# Fitting a helical minibinder to a DUF159 protein

How does a small helical protein grip a surface where oily side chains sit beside charges and backbone groups that would otherwise bond to water? That was the problem posed by our target, a DUF159 family protein from a Chloroflexota bacterium.

The target sequence: MCGAARFRWKDLLDPLIAKGIPIGPQPKPTQEPSATSADTDTLYESRYWSGEPILPVVHNGVLALCRWGNRNETRAYPPSGWAKHESYAAGVWDRYEPTMVTIPLVAGYEKGVWYGIDHGVRGLVVGAGADQRVYMLTTAADAAYAQLTDHDRMPWLIDQTVVVPHAGSRSQLRLW

The starting binder, 68 residues long: SLTPEQVRQSLDSIYNFLRRQFREKGLSSPEAQRELKRLEDAYRLFKAGELSAEELTEVFKDFIRFLQ

Every structure and outcome here was predicted by computation, and none was checked at the bench. The binder met the target mainly through its first and third helices, and each mutant was made by editing the current lead, the best binder so far.

## Ile14→Phe, Ile64→Leu and Gln68→Asn

We began at the binder's Ile14, Ile64 and Gln68, which touched target Leu63, Trp9 and Arg174, respectively. The binder with these edits was predicted to underperform the starting design badly. No reliable pose emerged. Phenylalanine may have crowded the interface, but no edit was tested alone.

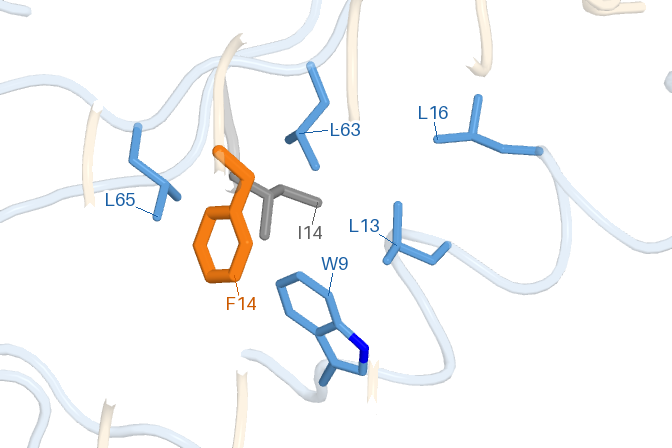
Ile14→Phe near target Leu63 and Leu65, with the old side chain gray, the new one orange and target residues blue. Throughout, dashed lines are the polar contacts of just the one model drawn; some don't hold up in repeat predictions, and the text doesn't count them.

## Phe17→Leu

Binder Phe17, in the first helix, nestled against target Trp9, Tyr44, Ile54 and Leu65. With leucine there, predicted binding strength shrank sharply, and the binder could not be placed with confidence. Being oily was apparently insufficient: this cluster probably needed the reach and flat face of a ring.

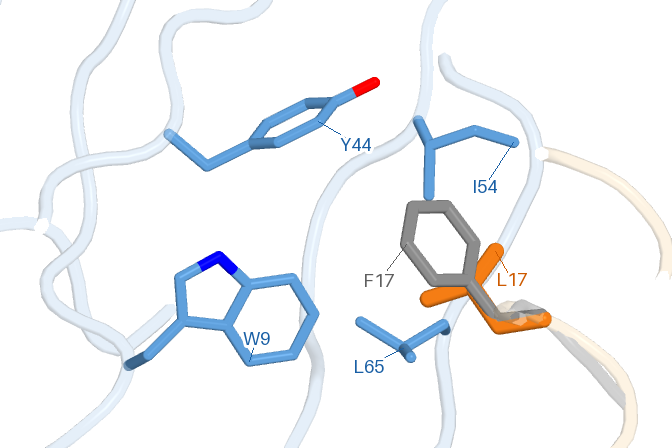
Phe17→Leu, overlaid on the earlier pose, among target Trp9, Tyr44, Ile54 and Leu65.

## Arg20→Tyr and Lys61→Trp

Binder Arg20 grazed target Glu52, Ile54 and Leu65, while Lys61, in the third helix, rested on target Leu13. What these edits produced was much tighter predicted binding, and both were carried forward.

The tyrosine only brushed target Glu52, but the tryptophan spread across target Trp9, Lys10, Leu13 and Thr42. The pose shifted, bringing binder Leu18 onto target Trp9 and binder Gln21 into a hydrogen bond with target Tyr44. Burial of the broad indole ring was a plausible reason, though the edits came together.

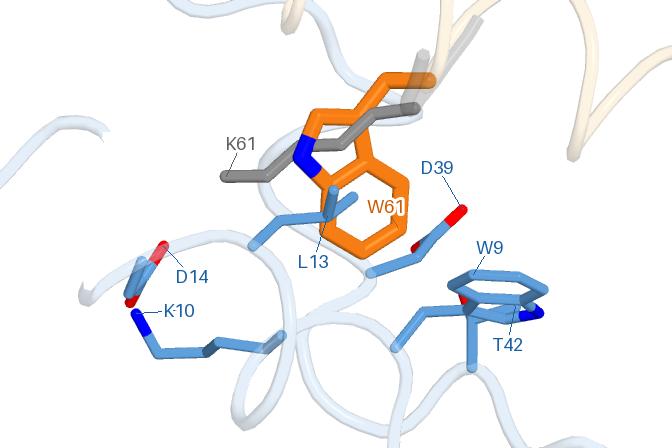
Lys61→Trp with target Trp9, Lys10, Leu13 and Thr42.

## Gln9→Arg, Glu54→Lys and Thr57→Val

Binder Gln9 lay against target Val62. In the third helix, Glu54 met target Ile17 and Pro27, and Thr57 met target Leu13 and Ile17. This mutant was predicted to outbind the current lead, and replaced it.

Arginine and valine kept the old partners, while lysine only skimmed target Ile17. Valine swapped a hydroxyl for a methyl, perhaps suiting its oily neighbours, although the added positive charge could also have mattered.

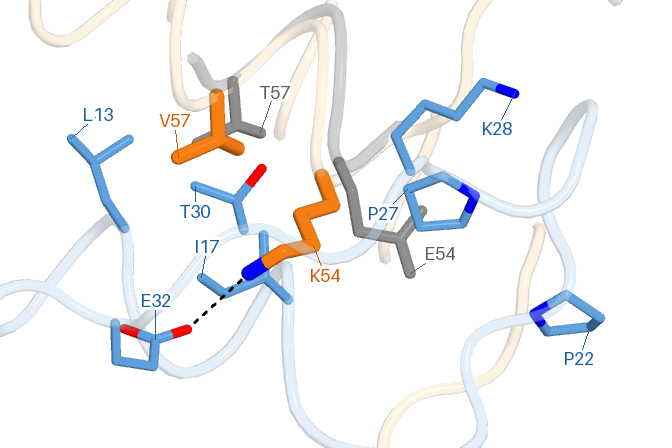
Thr57→Val and Glu54→Lys near target Leu13, Ile17 and Pro27.

## Glu24→Gln and Phe46→Tyr

Neither Glu24, in the binder's first helix, nor Phe46, in its second, made lasting contact with the target. For this mutant, modelled binding strength fell. The replacements found no partners either, so contacts left the loss unexplained.

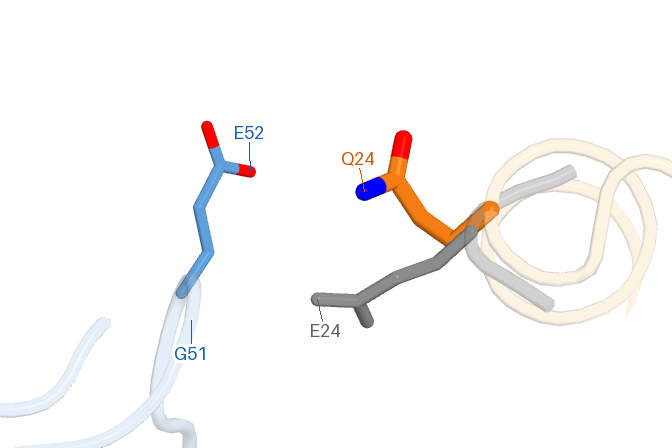
Glu24→Gln with target Gly51 and Glu52.

## Leu2→Trp, Tyr20→His and Ala53→Tyr

Leu2, in the binder's opening loop, touched target Pro15, Leu16, Gly61 and Trp176. Binder Tyr20 leaned on and hydrogen-bonded to target Glu52, and binder Ala53 grazed target Leu16 and Ile17. These edits produced far weaker predicted binding.

Histidine kept the hydrogen bond, but tryptophan held only target Leu16 and Gly61, and the new tyrosine made glancing contacts. The pose moved, parting binder Val57 from target Leu13. The added bulk may have unseated the helices.

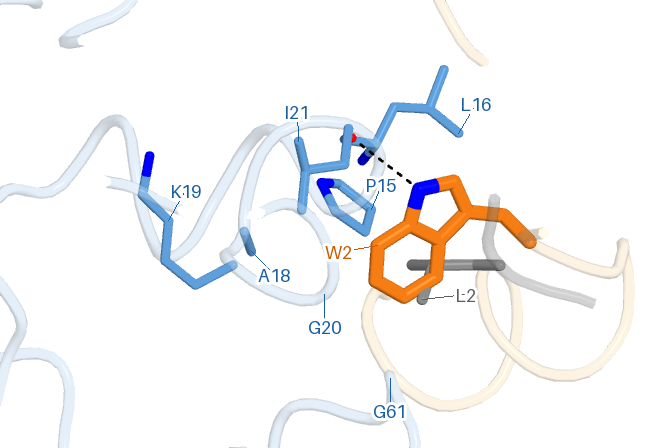
Leu2→Trp near target Pro15, Leu16 and Gly61.

## Ala48→Lys

Ala48 sat in the binder's second helix, clear of the target. The binder with lysine there was predicted to outbind the current lead, so the edit stayed. Lysine formed no stable contact either. An effect on overall charge or helix stability was conceivable, but the interface offered no explanation.

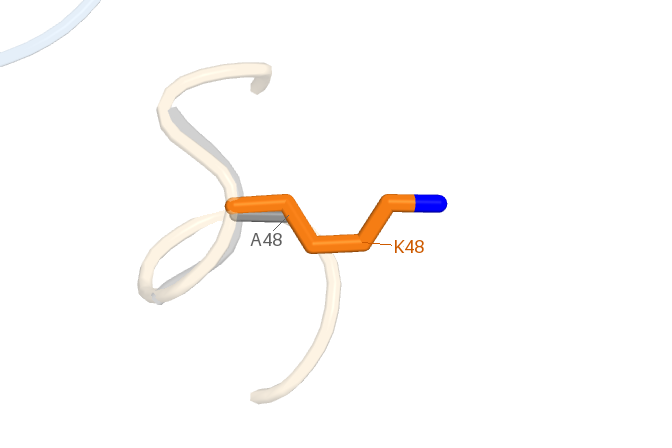
Ala48→Lys, with no target residue near enough to draw.

## Phe17→Leu, Gln21→Tyr and Ser52→Met

Binder Phe17 still occupied its hydrophobic cluster, binder Gln21 hydrogen-bonded to target Tyr44, and Ser52 lay unengaged in a binder loop. For this mutant, computed binding strength dropped steeply.

Leucine missed target Ile54, and tyrosine touched target Tyr44 without the hydrogen bond. Since Phe17→Leu had already been costly alone, it was the likeliest cause.

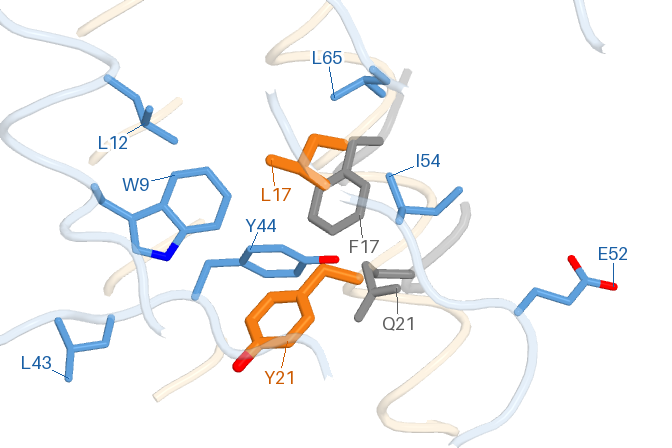
Phe17→Leu and Gln21→Tyr with target Trp9, Tyr44, Ile54 and Leu65.

## Ser10→Asp, Leu11→Asn and Glu50→Gln

Ser10 and Leu11, in the binder's first helix, both touched target Leu16, and the serine also hydrogen-bonded to the backbone of target Leu63. Glu50, in a binder loop, had no regular partner. The edits produced much weaker predicted binding, with no dependable pose. Burying a charge and an amide against leucines would probably have been expensive, since both prefer water.

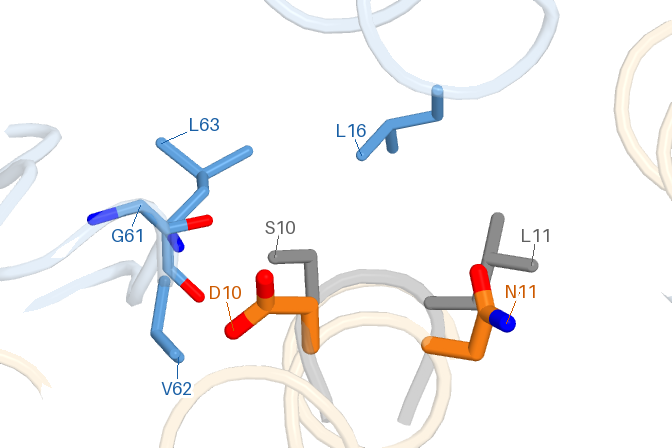
Ser10→Asp and Leu11→Asn, overlaid on the earlier pose, near target Leu16 and Leu63.

## Gln6→Ala, Arg9→Trp and Glu50→Gln

Binder Gln6 hydrogen-bonded to the backbone of target Asn60 and lay along target Gly61 and Val62. Binder Arg9 shared that valine, while binder Glu50 remained unengaged. This mutant was predicted to fall far short of the current lead.

Alanine lost its hold, tryptophan met target Cys66 instead, and the new glutamine brushed target Gly24 and Pro25. Hydrogen bonds to target Leu65 and Tyr44 also vanished, suggesting a disturbance along the whole first helix.

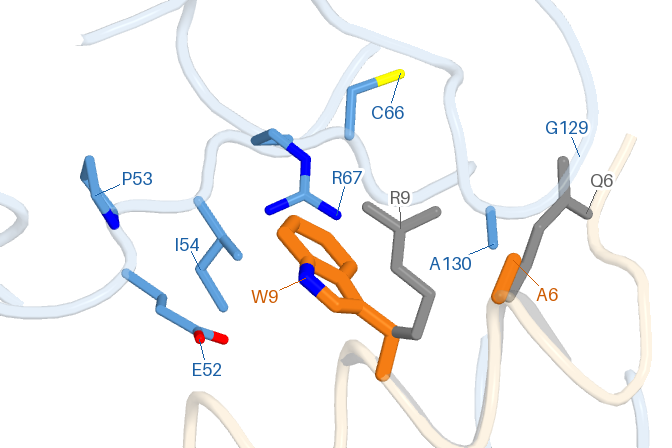
Arg9→Trp and Gln6→Ala, with the old binder overlaid on the new pose and target Ile54, Cys66 and Arg67 drawn.

## Ser52→Ala

Ser52, in its binder loop, had no consistent target contact. With alanine there, predicted binding strength persisted at about the same level, and the current lead was kept. Alanine was equally unengaged, so the hydroxyl probably contributed little.

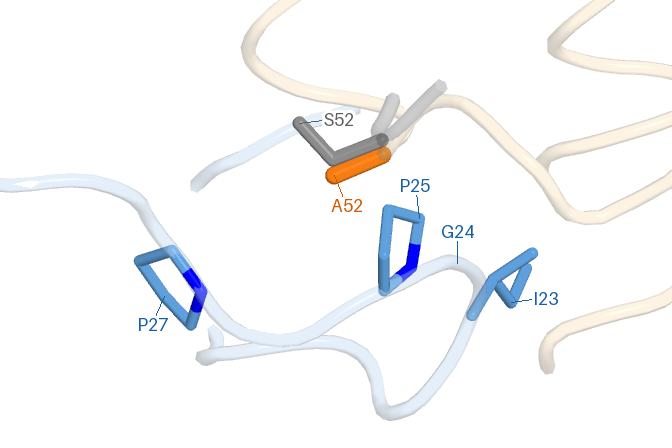
Ser52→Ala with target Ile23, Gly24, Pro25 and Pro27.

## Ser10→Asn and Leu51→Tyr

Binder Ser10 fitted against target Leu16 and Leu63, bonding to the latter's backbone, whereas Leu51 sat in a binder loop off the interface. What these edits produced was far weaker modelled binding, without a trustworthy pose. Neutral asparagine had now accompanied a large loss, as aspartate had, hinting at limited room, though neither was tried alone.

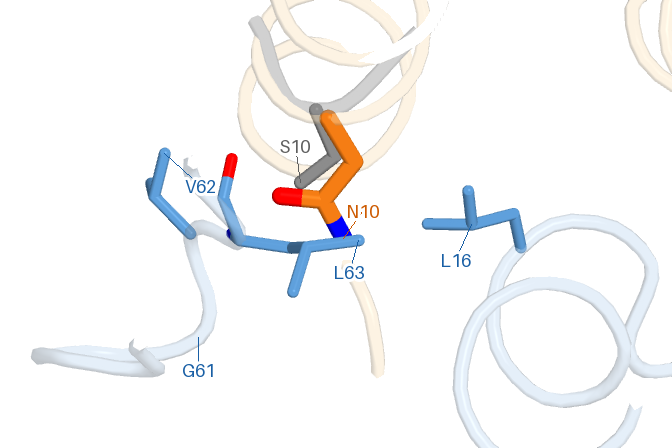
Ser10→Asn, overlaid on the earlier pose, near target Leu16, Val62 and Leu63.

## Tyr20→Ile and Trp61→Tyr

Binder Tyr20 rested on target Glu52, and binder Trp61 covered target Trp9, Lys10, Leu13, Asp39 and Thr42. The binder with both edits was predicted to underperform the current lead.

Isoleucine found no lasting partner. The new tyrosine gained a hydrogen bond to target Asp14 but lost target Trp9, Asp39 and Thr42. That bond seemingly could not repay the packing lost at the two positions.

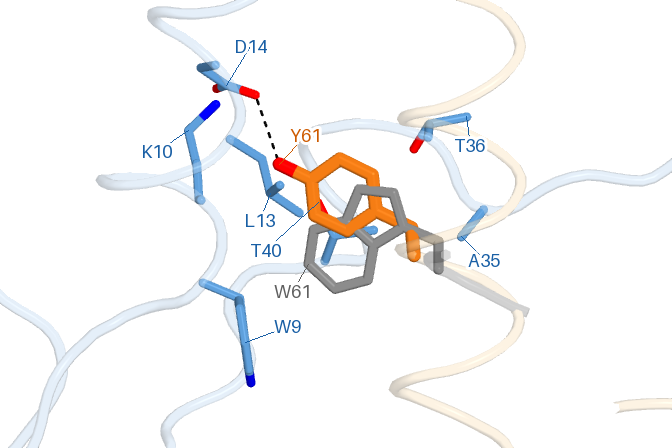
Trp61→Tyr with target Trp9, Lys10, Leu13 and Asp14.

## Arg8→Leu and Leu51→Asp

Neither Arg8, in the binder's first helix, nor its loop residue Leu51 regularly touched the target. For this mutant, expected binding strength declined. The new leucine skimmed target Ile23, and aspartate grazed target Gly24 and Pro25. Such faint contacts did not explain the loss.

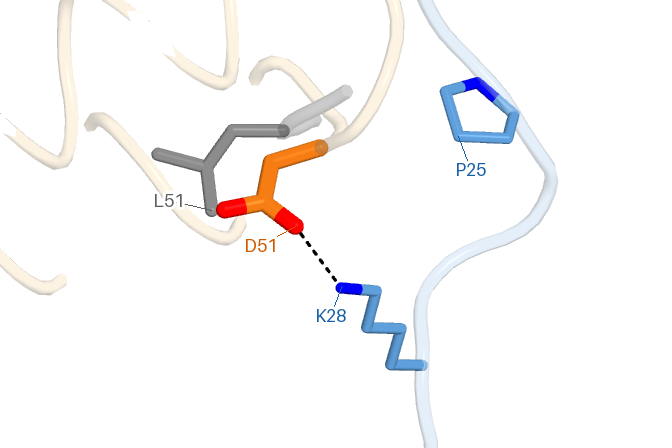
Leu51→Asp with target Pro25 and Lys28.

## Gln6→Asn and Ile64→Met

Binder Gln6 bonded to the backbone of target Asn60, and Ile64, in the third helix, leaned on target Trp9. These edits produced much weaker predicted binding.

Both replacements kept their partners, yet the pose shifted. Binder Leu11 left target Leu16, and binder Ser13 lost its hydrogen bond to the backbone of target Leu65. Keeping the same contacts with side chains of different lengths may have pulled the helices out of position.

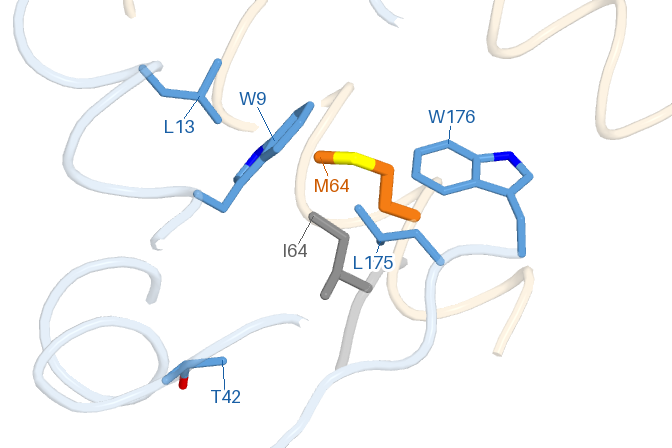
Ile64→Met with target Trp9, Leu13 and Thr42.

## What this target asked of a binder

The best design carried Gln9→Arg, Arg20→Tyr, Ala48→Lys, Glu54→Lys, Thr57→Val and Lys61→Trp. It had a confidently modelled interface and was predicted to bind far better than the start.

Its sequence: SLTPEQVRRSLDSIYNFLRYQFREKGLSSPEAQRELKRLEDAYRLFKKGELSAKELVEVFWDFIRFLQ

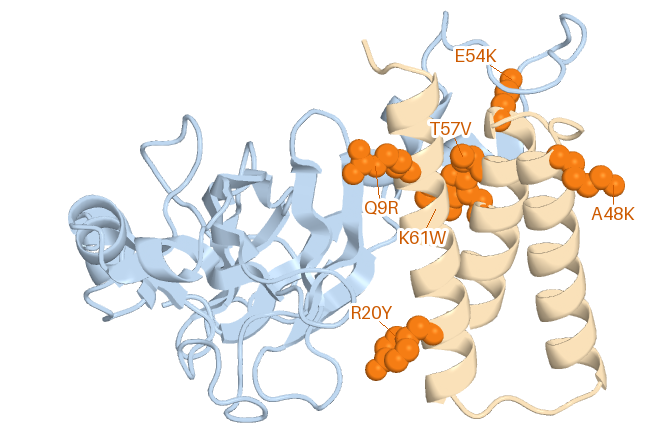
The final complex, with the target pale blue, the binder pale orange and side chains that differ from the start as orange spheres.

In the binder's first helix, the predictions favored aromatic Phe17 against target Trp9, Tyr44, Ile54 and Leu65, flanked by aliphatic Leu11, Ile14 and Leu18. They favored the binder's Gln6 and small Ser10 and Ser13 for hydrogen bonds to the target's backbone, and its Gln21 for one to target Tyr44.

In the third helix, they favored a broad Trp61 over target Trp9 and Leu13, between the binder's oily Val57 and Ile64. Every gain also made the binder more positive or enlarged its aromatic surface, although only Ala48→Lys was shown to help alone.

The predictions argued most clearly against replacing the ring of binder Phe17 with leucine. Less certainly, because edits came in groups, they discouraged shortening binder Gln6, enlarging binder Ser10, shrinking binder Trp61, or adding bulky rings at binder positions 2, 9 and 14.